The target was a GTP-binding protein from Robiginitomaculum sp., or possibly a single domain of it.

Target sequence: MSHVQHELVQKFPEKKEQIHNLKMNDSHFARLFDEYHELNRRVHRIESRGTDRSDETMEDIKKQRIILLDELINILEK

Its binding site was largely helical, with exposed leucines and isoleucines set among charged side chains. The binder was a nanobody of 113 residues.

Starting sequence: DVQLVESGGGLVQPGGSLRLSCAASESLSNIPLMAWYRQGPGEQRELVAVISIGGRTKYADSVKGRFTISRDNAKNMVYLLMSNLRPEDTAVYYCNRGLRDPWGQGTQVTVSS

Predicted complex (target, then binder):
Amino acid sequence: MSHVQHELVQKFPEKKEQIHNLKMNDSHFARLFDEYHELNRRVHRIESRGTDRSDETMEDIKKQRIILLDELINILEK
Amino acid sequence: DVQLVESGGGLVQPGGSLRLSCAASESLSNIPLMAWYRQGPGEQRELVAVISIGGRTKYADSVKGRFTISRDNAKNMVYLLMSNLRPEDTAVYYCNRGLRDPWGQGTQVTVSS
């Protein structure tokens, strides 16, 4: 489904063990991961409702999601 | 819930500058995103700028090159430096952690000659 495609493990399947280890052992990574995942859930909830108000809100949430993804990628590439 | 208190608004002439401040009741080191929003009369609240805990930023197109968001995790503060202000920047400005209740009362910015 579309929200599964945005999950970090689905974007980087070769890093699955690294992602799981960081989520469990690095509180900074875990906070970024949890917020990124929450924003994905919010986007999918808005998309499933299809309301006009959601277009501006969804675009704002997507901007926030991109910035968190960049943070997560930066950690994973170290 | 994180309590957020906005300040630094006021009346300013076009072309002027203001720095808005946001004091957080919790440590910012635990908050992955902080953002500034604004709401003009009769308008919906819109994202102005966002900053991640790692310092990455994004801006609304309408404010790019004029506004700068920053955060000082040691002081539990988020700032919005606004320069080259225009009348259309007139709004109540809010600090928030990503469209989450509760919202603060905001700080009024009025740009008028």

All structures were modelled, and every verdict on binding was predicted from them rather than measured. Numbering here is sequential along each chain and follows no antibody scheme. Residues belong to the binder unless assigned to the target.

At the start, CDR1 lay against target R31, E35, Q64 and L68, while CDR2 gathered around target I67 and E71. CDR3 reached target E35 and R42, and framework residues met target D60, K63 and Q64. Each mutant was made from, and compared with, the best design so far, called the incumbent.

Against this target, N30P with I53V made for a better predicted binder. In CDR1, proline gave up the asparagine's hydrogen bond to target R31 but still rested against that residue. In CDR2, the shorter valine only grazed target H28 and L32, where isoleucine had packed. These lighter contacts did not explain the gain, and neither mutation could be credited alone. Both were carried forward.

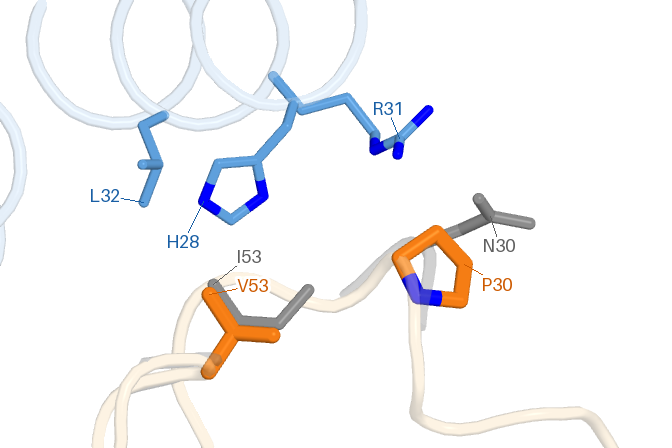
N30P and I53V beside target H28, R31 and L32, with old side chains in gray, new ones in orange and target residues in blue. Each close-up shows one of several predicted models, with close polar atoms joined by dashes; the text follows the consensus of the predictions, so the two can differ.

For L99R in CDR3, the computed verdict was favorable. Leucine had lain against target I61 and hydrogen-bonded through its backbone to target R42, whereas arginine settled against target E56. The bonds from Y37 to target Q64 and from G98 to target R42 disappeared, and D61 came near the like-charged target E59. A positive side chain may have suited this acidic loop well enough to outweigh those costs. This mutant became the incumbent.

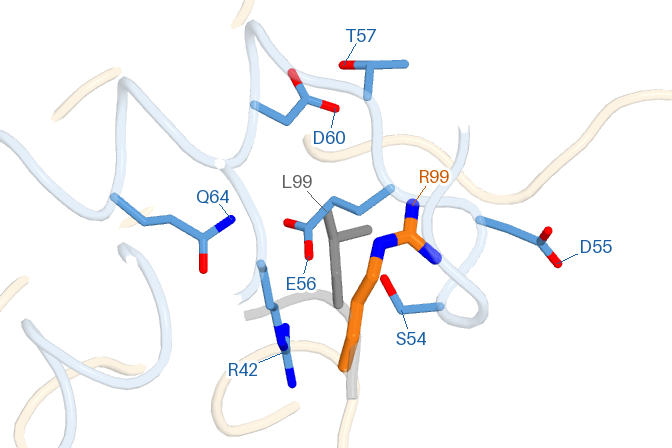
L99R among target R42, S54, D55 and E56.

The mutant carrying P32S and L33F was predicted to bind far less strongly. In CDR1, P32 had rested on target R31 and E35, and L33 on target Q64, I67 and L68, but the altered nanobody could not be placed with confidence. A loosened loop or an oversized aromatic ring could have been responsible. Neither mutation was kept.

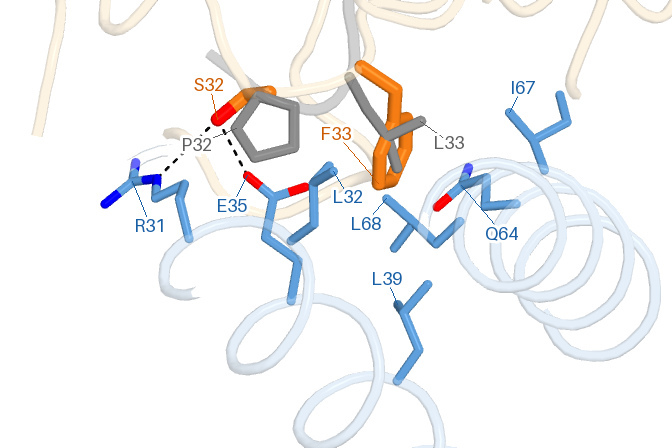
P32S and L33F near target R31, E35, Q64, I67 and L68.

L33R together with T57S was expected to weaken binding greatly, and the incumbent stood. No reliable complex emerged. Arginine brought a charge to a position facing target I67 and L68, whereas T57 in CDR2 had only brushed target I67. That made L33R the likelier cause, although it was not tested alone.

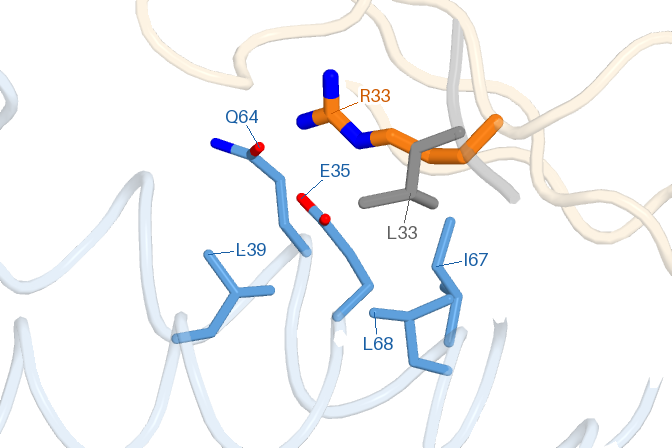
L33R laid onto the earlier design's pose, near target Q64, I67 and L68.

R56N disfavored complex formation in the model and was dropped. The CDR2 arginine had stretched across target I67, D70 and E71, forming a salt bridge with the last. Asparagine, shorter and neutral, scarcely reached them. The loss of both reach and charge probably mattered more than the packing that R100 gained against target E35.

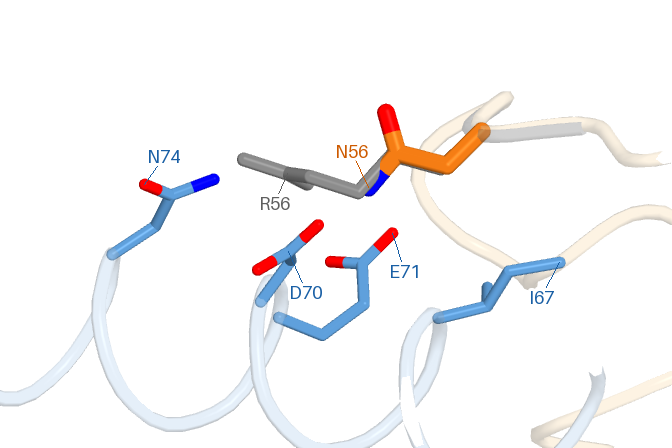
R56N beside target I67, D70, E71 and N74.

Combining P32H with K58R made for a far worse predicted binder, so both were set aside. P32 had met target R31 and E35, and K58 in CDR2 had lain along target K63, I66 and I67. The mutant had no dependable binding geometry. Both replacements were larger, so crowding was plausible, but their effects could not be separated.

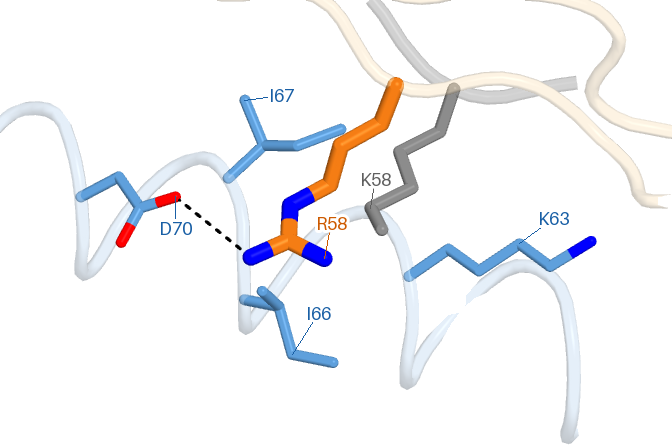
K58R near target K63, I66, I67 and D70.

For K58N, the predicted binding verdict was favorable. Asparagine surrendered the contacts with target I66 and I67, but stayed against target K63 and formed a hydrogen bond to its backbone. Framework D61 also gained a salt bridge to that lysine. Removing a positive charge beside target K63 probably eased repulsion and helped this pairing. K58N joined the incumbent.

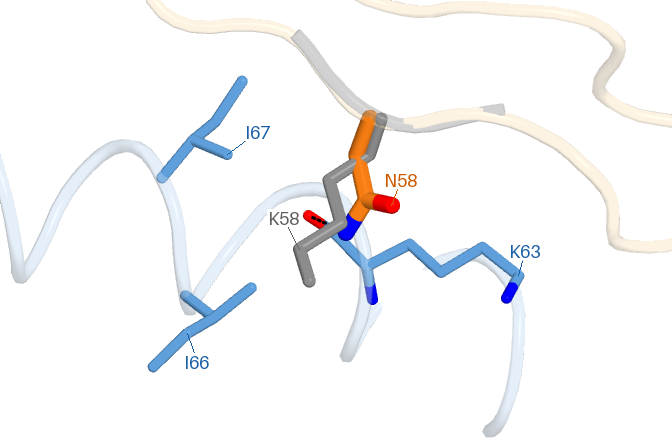
K58N beside target K63, I66 and I67.

The R100N mutant was predicted to bind about as strongly as the incumbent. The CDR3 arginine's salt bridge to target E35 gave way to a glancing contact with target S54. Meanwhile R99 left target E56 and paired with target E35, so one arginine apparently covered for the other. The mutation was not adopted.

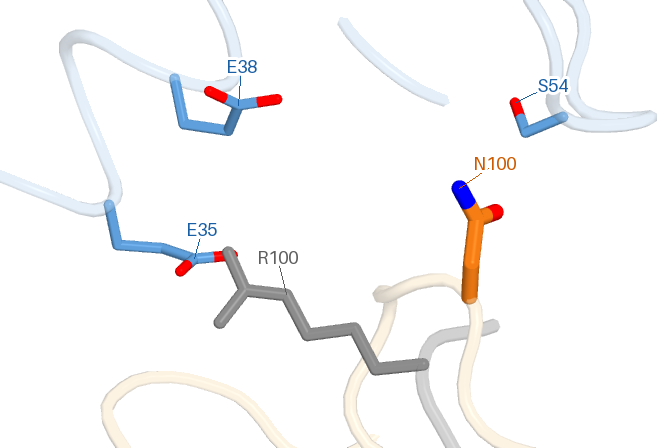
R100N with target E35, E38 and S54.

The expectation for G54L was much weaker binding, and glycine was retained. This CDR2 residue had bonded through its backbone to target E71, and with leucine no convincing complex was found. Glycine fits tight spaces and adopts backbone angles that other residues resist, and either property may have been needed here.

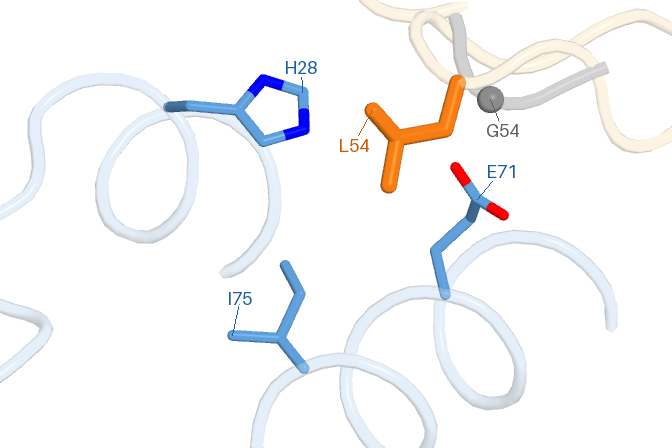
G54L near target H28, E71 and I75.

Y59E strongly disfavored the modelled complex and was discarded. The backbone bond from this CDR2 position to target K63 vanished, and glutamate found no lasting partner. Y37 and R99 also lost their contacts with target E56, as did R56 with target I67. Such scattered losses suggested that the mutation had shifted how the nanobody sat.

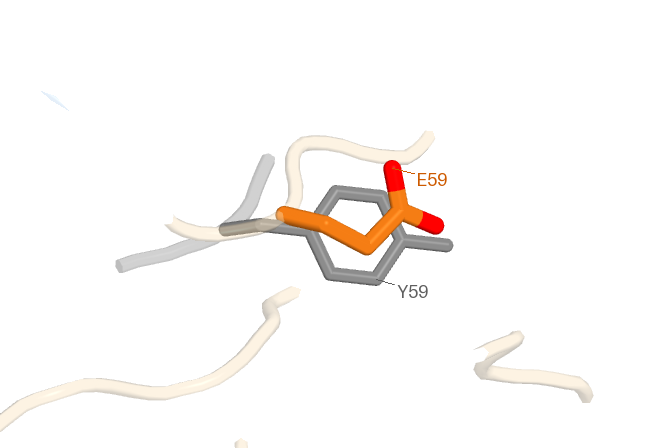
Y59E, with no target residue close enough to be drawn.

Against the target, N58F made for a much poorer predicted binder and was not kept. Phenylalanine had no polar side-chain group to replace asparagine's bond to the backbone of target K63, and the nanobody's placement became uncertain. Since the flexible lysine had been accommodated without that bond, the ring's rigid bulk probably contributed.

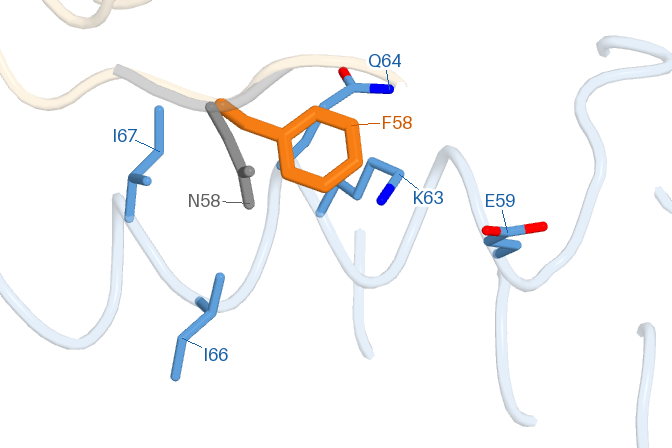
N58F laid onto the earlier design's pose, near target K63, I66 and I67.

For N58P, the computed verdict was sharply unfavorable, and asparagine stayed. No trustworthy arrangement of the two proteins was obtained. Proline could not supply the side-chain bond to target K63, and its ring may also have distorted the backbone next to Y59, which held the same target residue.

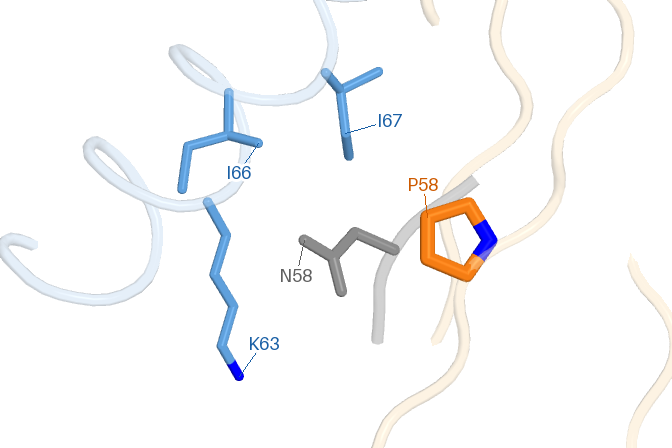
N58P beside target K63, I66 and I67.

The mutant with P32Y and R56E was predicted to bind much less strongly and was rejected. It found no well-defined position on the target. A large ring replaced the compact proline at target R31 and E35, and a negative charge replaced the arginine facing target D70 and E71. Repulsion was a reasonable inference, given R56N, but the tyrosine's share remained unknown.

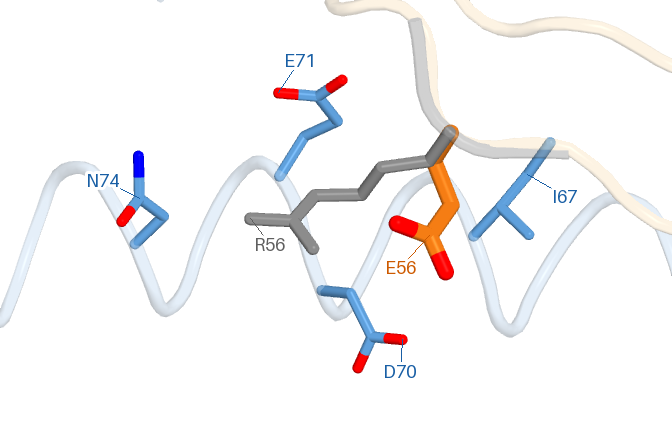
R56E laid onto the earlier design's pose, near target I67, D70 and E71.

S29A with P30N was expected to leave binding essentially unchanged. In CDR1, alanine skimmed target R31, where serine had made no stable contact. The restored asparagine packed and hydrogen-bonded against target R31, as proline by then did with a backbone bond, and V53 gained packing on target H28 and L32. The exchange appeared roughly even, and the incumbent remained.

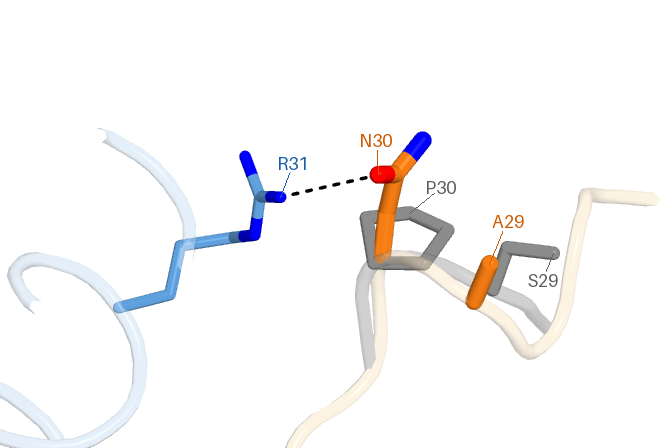
S29A and P30N beside target R31.

S52N was computed to disfavor complex formation heavily, so serine was kept. It had touched and hydrogen-bonded to target E71, whereas asparagine turned to target I67 and bonded to its backbone. G54 lost its bond to target E71, and R56 its packing there, although V53 gained contact with target H28. One slightly longer side chain seemed to have unsettled the whole CDR2 cluster around the glutamate.

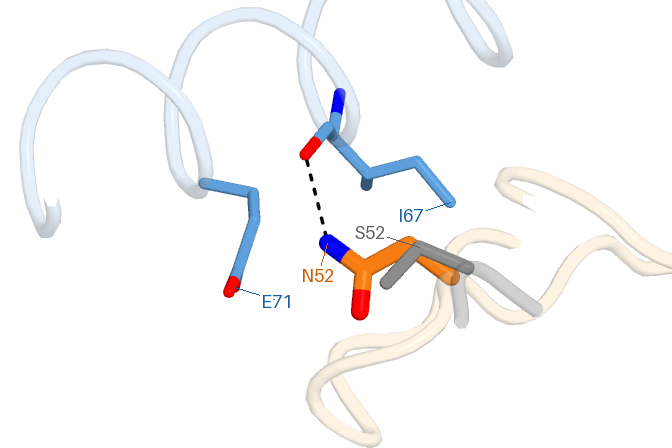
S52N with target I67 and E71.

P30S made for a binder of about the same predicted strength and did not displace the incumbent. Serine preserved both the packing and the backbone bond to target R31, while V53 settled against target H28. A bond made by the main chain can survive a change of side chain, which may explain the tolerance.

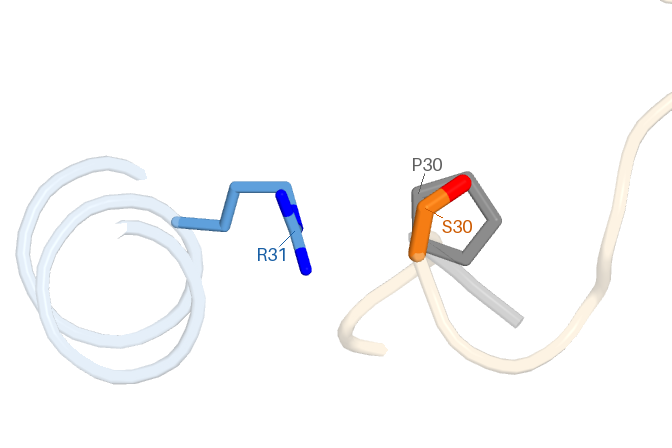
P30S beside target R31.

For L33P, the modelled verdict was strongly unfavorable, and leucine was retained. The nanobody adopted a different pose, with proline against target K62, K63 and I66 instead of target Q64, I67 and L68. Together with the double mutants at this position, the result suggested that leucine's size and hydrophobic character helped fix CDR1 in place.

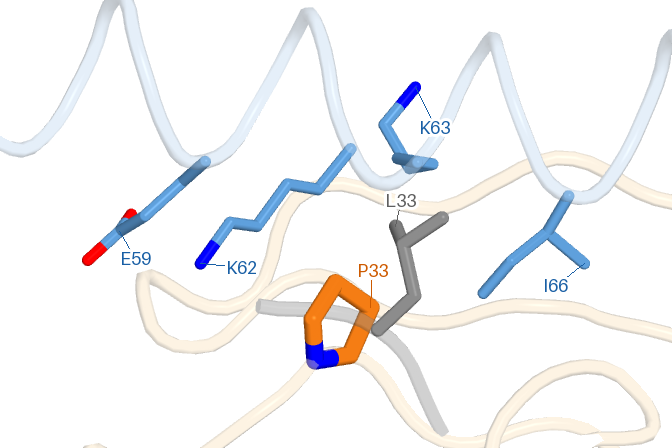
L33P with the old binder laid onto the new pose, near target K62, K63 and I66.

The Y59Q mutant was predicted to bind far more weakly and was passed over. The backbone bond to target K63 dwindled to a marginal contact. Because glutamine is neutral, negative charge could not be the common cause of this result and that of Y59E. The contacts did not show why a backbone bond depended on the side chain.

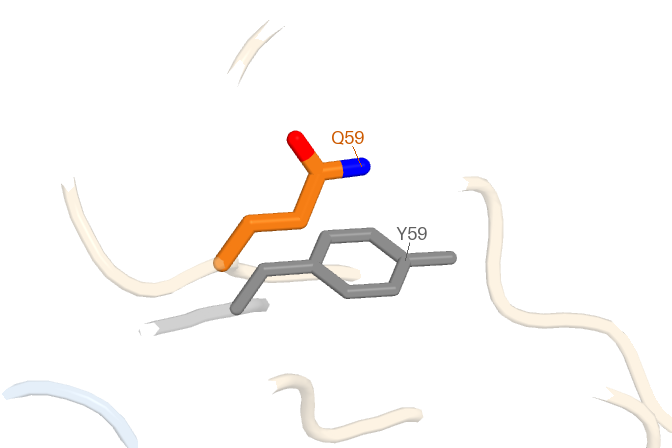
Y59Q, with no target residue near enough to be shown.

P32V with Y59K left predicted complex formation about unaffected, and the incumbent held. Valine kept proline's contacts with target R31 and E35 and added target L32 and L68, a natural match for a small hydrophobic side chain. Lysine lost the backbone bond and hardly touched target K63. Valine may have offset a loss, or lysine may have been better tolerated than glutamate and glutamine, but the pair could not distinguish these possibilities.

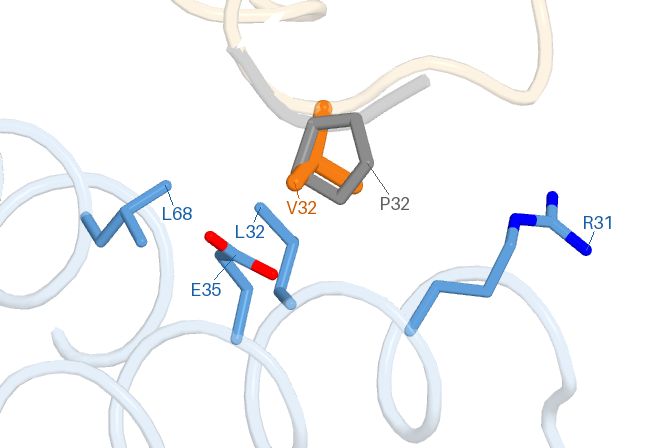
P32V among target R31, L32, E35 and L68.

The best design overall carried N30P, I53V, K58N and L99R. It was predicted to bind far better than the starting nanobody, and its interface was modelled with confidence.

Final sequence: DVQLVESGGGLVQPGGSLRLSCAASESLSPIPLMAWYRQGPGEQRELVAVISVGGRTNYADSVKGRFTISRDNAKNMVYLLMSNLRPEDTAVYYCNRGRRDPWGQGTQVTVSS

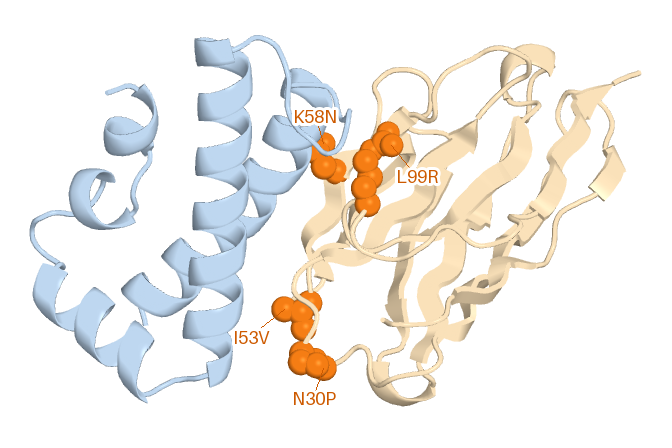
The whole final complex, with the target in pale blue, the binder in pale orange and side chains that differ from the start as orange spheres.

The predictions favored a binder that covered the hydrophobic patch at target I67 and L68 with L33, and surrounded target E71 with a small hydroxyl at 52, glycine at 54 and a long, positive arginine at 56. Around target K63, they favored a short, neutral amide at 58, tyrosine at 59 and an acidic partner at 61. Arginine was preferred to leucine at 99, near the target's acidic loop. Position 30 accepted proline, serine or asparagine, and the charge at 100 was dispensable with R99 present. Compact, nonpolar residues appeared to suit 32 and 53, although these positions were changed only in double mutants.

The changes to avoid were larger side chains at 52 or 54, loss of the arginine at 56, proline at 33 or 58, phenylalanine at 58, and glutamate or glutamine at 59. In the models, the target rewarded charge matched to its local surface, with the close fit around its I67 and E71 left intact.